The target is a DUF2922 domain-containing protein from Eubacteriales, and the sequence used may be just one domain of it.

Target sequence: MKRALEMAFKREDDKISKFILPNPRQDLTPQEVKAAMESILSQNVFRISGAELTEIDAAKLIVTTEEVLELA

The binder is an antibody Fv, starting from: VH: EVQLVQSGAEVKKPGASVKVSCKASGYTFTDYSIHWVRQAPGQGLEWIGGIDPVDGEIKYRRKFQGRVTMTADTSTSTVYMELSSLRSEDTAVYYCTRFNSLGSFASFEYWGQGTLVTVSS VL: DVQVTQSPSSLSASVGDRVTITCRSSQSGPDDDIMLVSSWYLHKPGKAPQLLIYGVALRESGVPDRFSGSGSGTDFTLTISSLQPEDFATYYCLQDLDYVSTFGQGTKVEIK

Computed backbone of the complex, before any changes:
Amino acid sequence: MKRALEMAFKREDDKISKFILPNPRQDLTPQEVKAAMESILSQNVFRISGAELTEIDAAKLIVTTEEVLELA
Amino acid sequence: EVQLVQSGAEVKKPGASVKVSCKASGYTFTDYSIHWVRQAPGQGLEWIGGIDPVDGEIKYRRKFQGRVTMTADTSTSTVYMELSSLRSEDTAVYYCTRFNSLGSFASFEYWGQGTLVTVSS
Amino acid sequence: DVQVTQSPSSLSASVGDRVTITCRSSQSGPDDDIMLVSSWYLHKPGKAPQLLIYGVALRESGVPDRFSGSGSGTDFTLTISSLQPEDFATYYCLQDLDYVSTFGQGTKVEIK
């Protein structure tokens, strides 16, 4: 089972930029995630093609499972 | 205080296996994955893989798949890495390190002291 | 597998010099909107690696402000604005993609 936290931000050019954090803590709360995303914004250190992040867009916990089928 | 304490140095012959332990303290063990990184003499750092201690989910760099096994014991807060079919090029210092979730995110802040594994005939 | 290439492999510098090390990933993120991030480590013989920079440009607690990181896409840079005697070491970048961590081959910074 693969788990990832996707944190999406709006950019000043109206596009979306995302960070993917692999193996997030099992007990993460929405409040902790929002606080982390606000910290990322306030530090203003990320740029894509010169565009700044301007606001929080969304966060998702993505869980992926694979079941191997035996082929006979 | 976060600490990762590794088992002592090992000397092995080619074809043998080695099992290195990493005991974690100073944090909630099940909150963070533990990863293994090695450095052979004169070489750079090489990531081997990591384990999630809750569900036992393991990721390996492809070159180690089939030769490396990792386990976690939550009762003792200890992770083990076992490398089999040892070759002389596996001689290295092996480090365990904790993967940071949301603090210094996507990084390795805390490291064990290292374990020298020597493979010689 | 992702390959991560640092440049240069080694350099000689004097105390007070500005040093720039680059790190390039052979792959971008799986989608256009996913940002790659880098982290940077200092490593001296006989010691564990030390985290300097995470999240492309964020300094770890206790790291002096002469260390800075930058970059986007597949290209990332560590800059030491004024090299100090304790900064002679080997530096590594790290890239995380698809649950795999990949170190660059390292950059050895030596005294001139």
């Amino acid at each position: 089972m693969k788990r990832a936290l996707e944190m999406a931000f709006k950019r000043e050019d109206d596009k979306i930029s995302k960070f993917i954090l692999p193996n997030p803590r099992q007990d993460l709360t929405p409040q902790e995630v929002k606080a982390a995303m606000e910290s990322i914004l306030s530090q203003n250190v990320f740029r894509i093609s010169g565009a700044e992040l301007t606001e929080i867009d969304a966060a998702k916990l993505i869980v992926t499972t694979e079941e191997v089928l035996e082929l006979a | 205080e976060v600490q990762l304490v590794q088992s002592g140095a090992e000397v092995k012959k080619p074809g043998a296996s080695v099992k290195v332990s990493c005991k974690a303290s100073g944090y909630t063990f099940t909150d963070y994955s533990i990863h293994w990184v090695r450095q052979a003499p004169g070489q750079g750092l090489e990531w081997i893989g990591g384990i999630d201690p809750v569900d036992g989910e393991i990721k390996y760099r492809r070159k180690f798949q089939g030769r490396v096994t990792m386990t976690a014991d939550t009762s003792t807060s200890t992770v083990y890495m076992e490398l089999s079919s040892l070759r002389s090029e596996d001689t290295a210092v092996y480090y365990c390190t904790r993967f940071n979730s949301l603090g210094s995110f996507a990084s390795f802040e805390y490291w064990g002291q290292g374990t020298l594994v020597t493979v010689s005939s | 597998d992702v390959q991560v290439t640092q440049s240069p492999s080694s350099l000689s510098a004097s105390v007070g010099d500005r040093v720039t090390i680059t790190c390039r990933s052979s792959q971008s993120g799986p989608d256009d909107d996913i940002m790659l991030v880098s982290s940077w480590y200092l490593h001296k013989p006989g010691k564990a690696p030390q985290l300097l920079i995470y999240g492309v440009a964020l300094r770890e607690s206790g790291v002096p402000d002469r260390f800075s990181g930058s970059g986007s896409g597949t290209d990332f840079t560590l800059t030491i604005s004024s090299l100090q005697p304790e900064d002679f070491a080997t530096y590594y970048c790290l890239q995380d993609l698809d649950y795999v961590s990949t170190f660059g081959q390292g950059t050895k910074v030596e005294i001139k």

The site combines an exposed strand around Lys18, a hydrophobic surface including Phe19, Leu28, Ala36, Ile40 and Phe46, and polar stretches at the N-terminus and from Asn23 to Asp27. Target residues carry no prefix, while H: and L: mark the binder's heavy and light chains. Numbering is sequential along each chain and follows no antibody scheme. All structures and binding changes here come from a computer model's assessment of predicted interfaces, not from measurement.

Round 1. What does L:Ala57Met do to the starting design?

Prediction: Predicted affinity is lower, so the start remains the current lead. Either side chain at this CDR-L2 position rests against Val45, so the longer methionine finds no new partner. Elsewhere, H:Asp52 loses its salt bridge to Arg3.

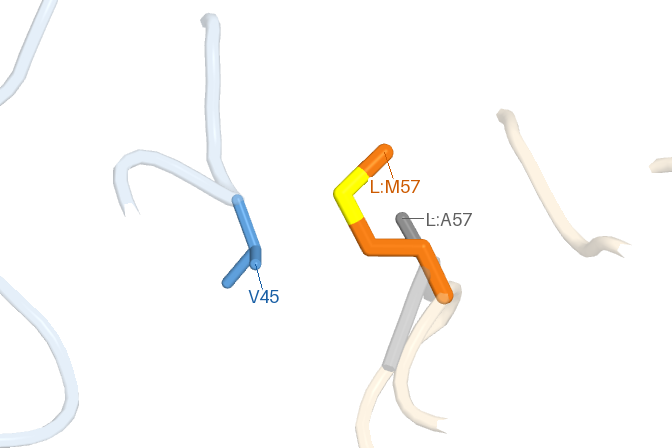
L:Ala57Met beside Val45, with the old side chain gray, the new one orange and the target blue. Each close-up shows one of several predicted models, with close polar atoms joined by dashes; the text goes by what most predictions agree on, which may be fewer bonds.

Round 2. How do H:Ser101Val and L:Ile34Glu fare together?

Prediction: The variant is a poorer predicted binder and is dropped. In the lead, H:Ser101 in CDR-H3 touches Arg25, and L:Ile34 in CDR-L1 lies against Lys18 and Ile20. The model cannot place the variant reliably, so its contacts are unknown. A charge beside Ile20 could be costly, but either mutation may be responsible.

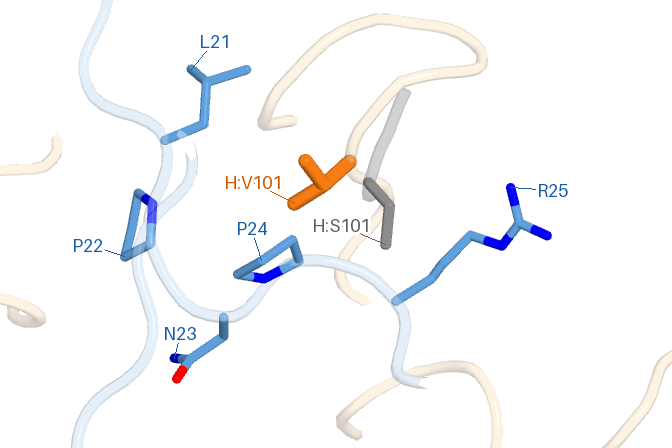
H:Ser101Val with the target stretch from Leu21 to Arg25.

Round 3. What follows from L:Met35Ile in CDR-L1?

Prediction: The design is predicted to bind more tightly and becomes the current lead. Isoleucine keeps methionine's contacts with Ser17, Phe19 and Ile48, along with the backbone hydrogen bond to Lys18, and now also packs against that lysine. Its branched, strand-favoring side chain may suit this backbone pairing.

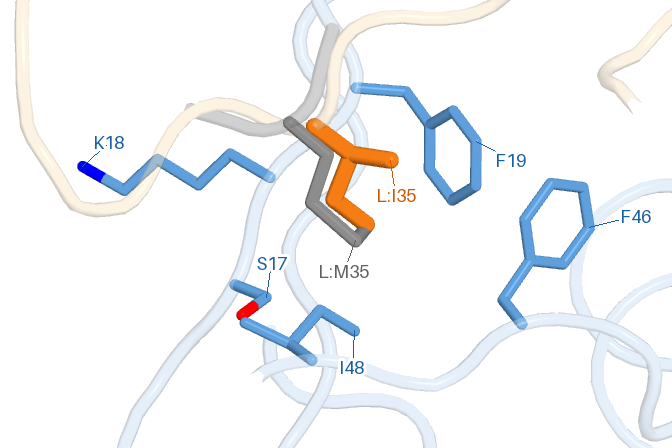
L:Met35Ile among Ser17, Lys18, Phe19, Phe46 and Ile48.

Round 4. What about L:Tyr99Asp in CDR-L3?

Prediction: Predicted affinity is far lower, and the tyrosine stays. It lies against Lys2, Arg3 and Pro22 and hydrogen-bonds to the Arg3 backbone. Aspartate trades all this for a salt bridge to Lys2, and the bridge from H:Asp52 to Arg3 also goes. The new charge pair seems a poor substitute for the ring, despite some gains elsewhere.

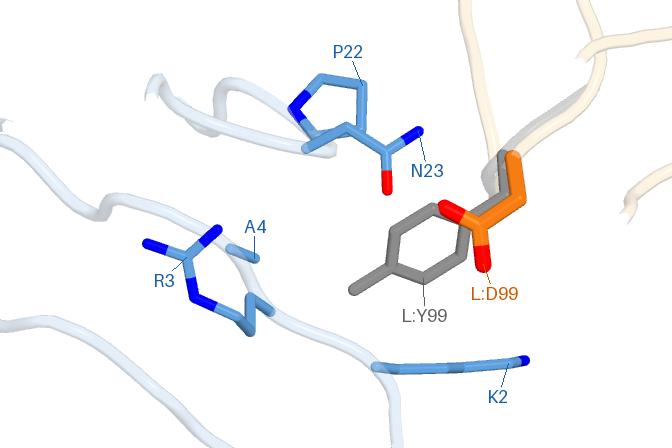
L:Tyr99Asp near Lys2, Arg3 and Pro22.

Round 5. How does CDR-H3 respond to H:Ser101Leu with H:Leu102Asn?

Prediction: This variant is much less likely to bind, by the model, and is set aside. In the lead, H:Ser101 hydrogen-bonds to the Pro22 backbone, while H:Leu102 nestles among Leu5, Met7, Leu21, Leu28, Val33 and Ala36. No trustworthy pose emerges for the variant. A polar amide would probably suit that greasy pocket poorly, though the serine's loss may also matter.

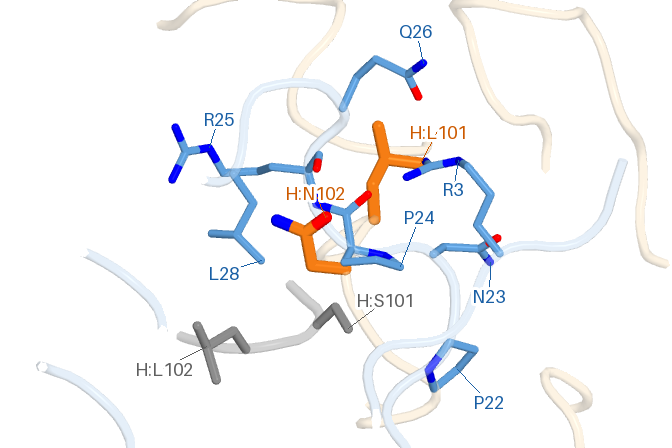
H:Ser101Leu and H:Leu102Asn, overlaid on the earlier design's pose, near Pro22, Arg25 and Leu28.

Round 6. What happens with H:Ser33Arg and H:Asp52Phe?

Prediction: The design is predicted to bind far worse, so neither is kept. H:Ser33 in CDR-H1 only grazes Asn23, and H:Asp52 in CDR-H2 forms a salt bridge with Arg3. Both replacements press against Asn23 and the bridge disappears, while H:Leu102 loses Met7 and H:Phe105 loses Phe46. Crowding and the missing charge pair are both plausible causes.

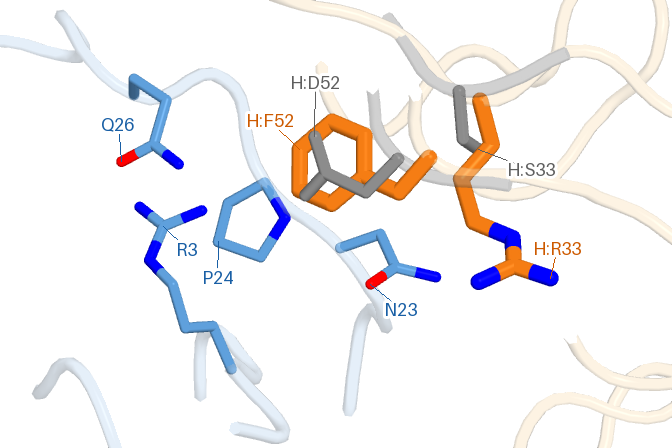
H:Ser33Arg and H:Asp52Phe with Arg3, Asn23, Pro24 and Gln26.

Round 7. What comes of pairing H:Glu57Thr with H:Phe105Ile?

Prediction: The variant is predicted to bind more weakly, and the lead stands. The CDR-H2 glutamate touches Met1 and hydrogen-bonds to its backbone, whereas threonine makes no lasting contact. In CDR-H3, phenylalanine spans Phe19, Ile40 and Phe46, but isoleucine reaches only Ile40. Either smaller side chain could account for the decline.

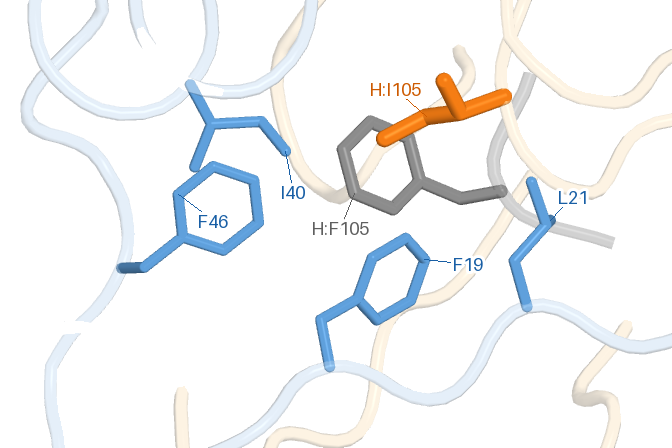
H:Phe105Ile facing Phe19, Leu21, Ile40 and Phe46.

Round 8. What is the effect of H:Asp31Asn in CDR-H1?

Prediction: Predicted affinity is higher, and the mutation joins L:Met35Ile in the current lead. The aspartate leans on Arg25 but sits close to Asp27, another negative charge. Asparagine only brushes Arg25, Gln26 and Asp27, so the gain probably reflects relief from repulsion.

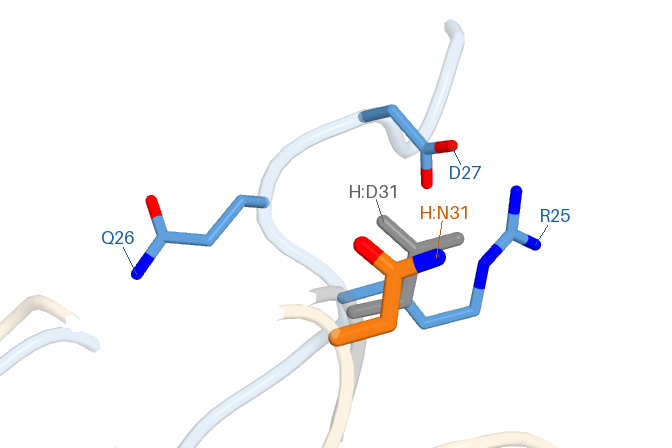
H:Asp31Asn beside Arg25, Gln26 and Asp27.

Round 9. How does H:Asp55Tyr in CDR-H2 compare?

Prediction: Predicted affinity is about the same, and the lead is unchanged. Aspartate makes a salt bridge to Arg3 and a hydrogen bond to Gln26. Tyrosine instead lies against Met1 and Arg3, and L:Asp96 picks up Pro22. The new packing appears to balance the lost polar contacts.

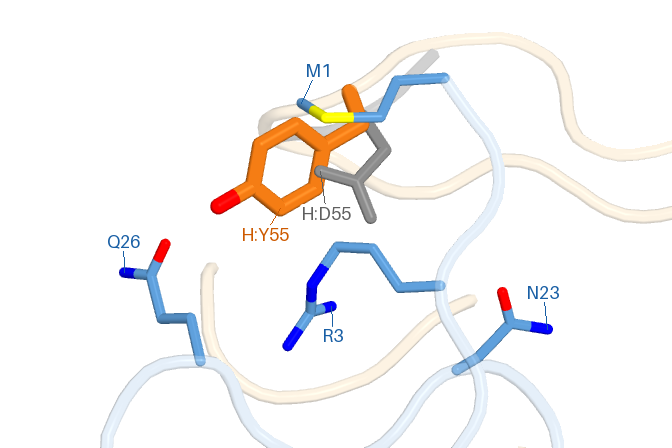
H:Asp55Tyr with Met1, Arg3, Asn23 and Gln26.

Round 10. What does L:Asp33Ile do in CDR-L1?

Prediction: It gives a far poorer predicted binder and is discarded. Aspartate holds Lys18 through packing, a salt bridge and a backbone-to-backbone hydrogen bond. Isoleucine touches Ile20 instead, and the pose shifts, rearranging heavy-chain contacts too. The aspartate likely helps keep the loop aligned with the target strand.

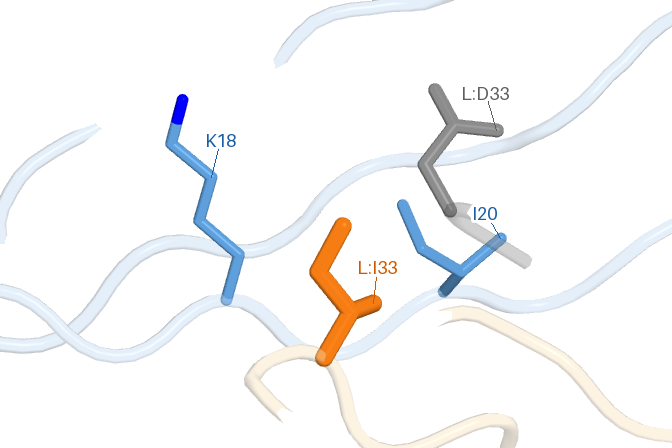
L:Asp33Ile near Lys18 and Ile20, with the old binder overlaid on the new pose.

Round 11. What if H:Ser101His accompanies H:Phe105Tyr?

Prediction: The design is predicted to bind much more weakly, and neither mutation is retained. Histidine rests on Arg25 but lacks serine's hydrogen bond to the Pro22 backbone. Tyrosine keeps Ile40 while losing Phe19 and Phe46. Histidine's bulk, a hydroxyl on a hydrophobic surface, or both may be at fault.

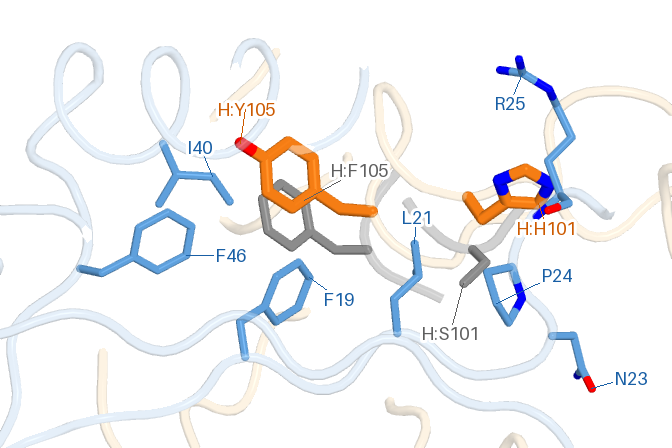
H:Ser101His and H:Phe105Tyr with Phe19, Arg25, Ile40 and Phe46.

Round 12. How does H:Ile58Thr in CDR-H2 fare?

Prediction: The variant is predicted to bind about as well, so the lead keeps isoleucine. That side chain touches Asn23, while threonine has no consistent target partner, suggesting that this contact contributes little.

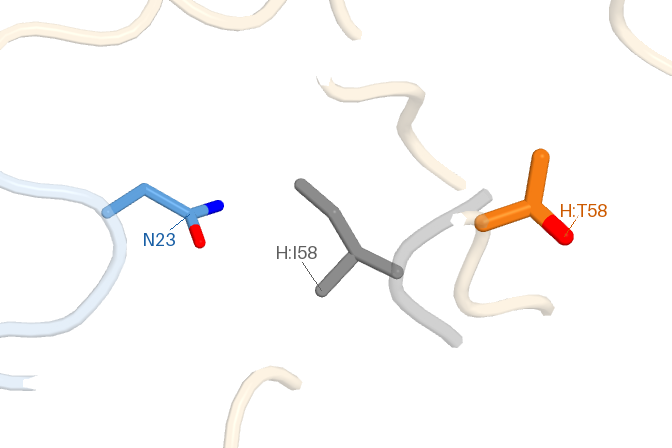
H:Ile58Thr next to Asn23.

Round 13. What results from H:Leu102Tyr plus H:Phe105Trp?

Prediction: By the model, the variant is far less likely to bind, and the lead holds. Leucine sits among Leu5, Met7, Leu21, Leu28 and Ala36, but tyrosine finds no stable contact, and H:Ser101 loses its bond to Pro22. Tryptophan preserves phenylalanine's contacts with Phe19, Ile40 and Phe46. The vacated pocket is a plausible cause, although neither mutation is tested alone.

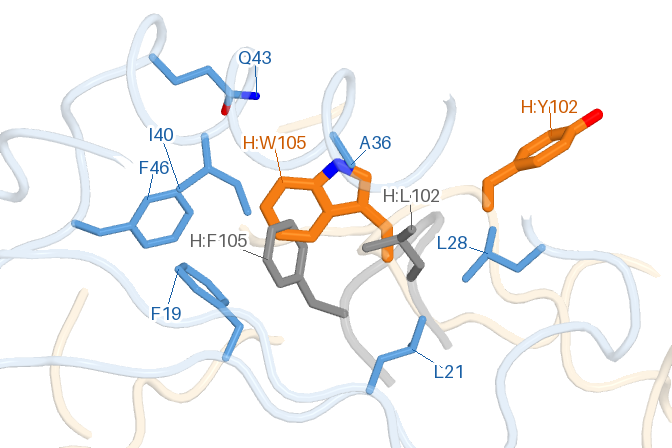
H:Leu102Tyr and H:Phe105Trp among Phe19, Leu21, Leu28, Ala36, Ile40 and Phe46.

Round 14. What happens when H:Asp55Tyr is combined with L:Val56Thr?

Prediction: The result is a better predicted binder, and both mutations enter the current lead. Tyrosine again exchanges polar contacts with Arg3 and Gln26 for packing against Met1 and Arg3. In CDR-L2, threonine skims Phe46 just as valine does, while L:Val37 gains Phe46 and L:Leu58 gains Val45. Since H:Asp55Tyr alone makes little difference, the benefit seems to need the threonine, by itself or in combination. Its own contacts do not explain why.

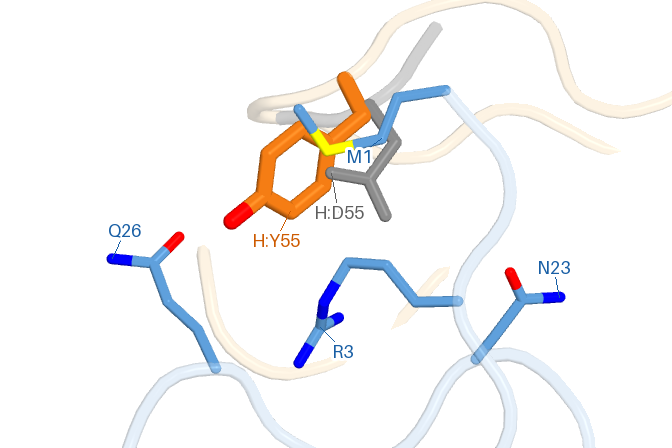
H:Asp55Tyr among Met1, Arg3, Asn23 and Gln26.

Round 15. What do L:Ile35Met and L:Leu58Asn do together?

Prediction: Predicted affinity is much lower, and both are rejected. Methionine keeps the backbone bond to Lys18 and gains Phe46, but gives up packing against Lys18 and Leu53. In CDR-L2, asparagine replaces leucine's packing against Gln43 and Val45 with a hydrogen bond to Gln43. Round 3 suggests that methionine bears part of the cost, and losing leucine's hydrophobic contact may add to it.

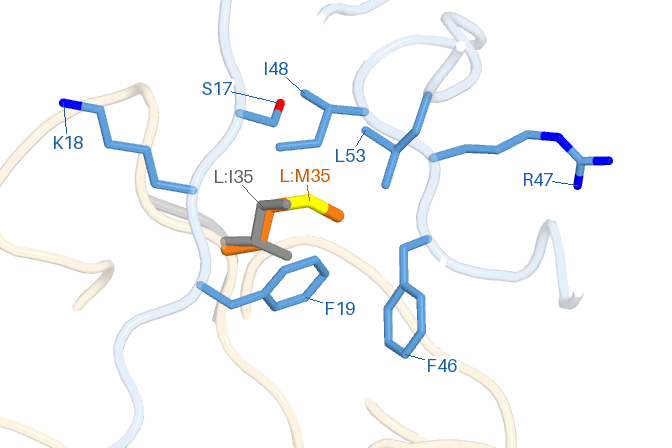
L:Ile35Met with Ser17, Lys18, Phe19, Phe46, Ile48 and Leu53.

The best design overall is the round 14 lead, carrying H:Asp31Asn, H:Asp55Tyr, L:Met35Ile and L:Val56Thr. It is predicted to bind far better than the start, and its interface is modelled with confidence.

Final sequence: VH: EVQLVQSGAEVKKPGASVKVSCKASGYTFTNYSIHWVRQAPGQGLEWIGGIDPVYGEIKYRRKFQGRVTMTADTSTSTVYMELSSLRSEDTAVYYCTRFNSLGSFASFEYWGQGTLVTVSS VL: DVQVTQSPSSLSASVGDRVTITCRSSQSGPDDDIILVSSWYLHKPGKAPQLLIYGTALRESGVPDRFSGSGSGTDFTLTISSLQPEDFATYYCLQDLDYVSTFGQGTKVEIK

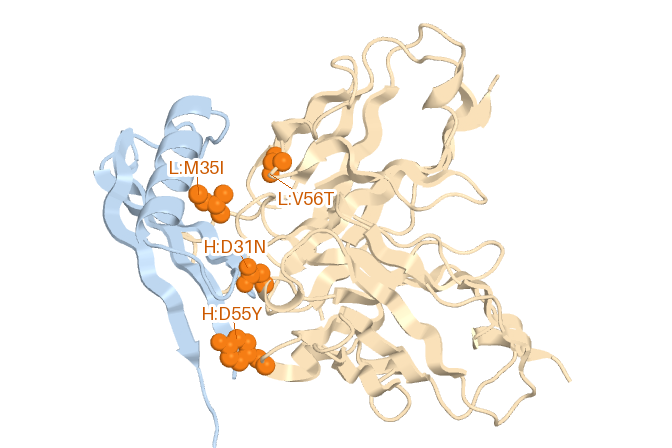
The whole final complex, with the target pale blue, the binder pale orange and side chains that differ from the start as orange spheres.

Against this target, the predictions favor a hydrophobic CDR-H3 of closely matched shape: H:Leu102 in the pocket around Leu5, Leu28 and Ala36, H:Phe105 across Phe19, Ile40 and Phe46, and a small H:Ser101 bonding to the Pro22 backbone. Every variant altering these residues fares worse, though always with paired mutations. On the light chain, the model prefers acidic L:Asp33 and branched L:Ile35 along the Lys18 strand, aromatic L:Tyr99 against Lys2, Arg3 and Pro22, and probably hydrophobic L:Leu58 by Val45.

Around that core, the predictions favor neutral H:Asn31, which hydrogen-bonds to Asp27 in the final model, and L:Thr56 together with H:Tyr55. Heavy-chain positions 55 and 58 tolerate the single changes tried. The model argues against putting negative charge beside Asp27, placing polar or oversized side chains in the leucine pocket, trading the CDR-L3 ring for a salt bridge, or removing the acid that pairs with Lys18.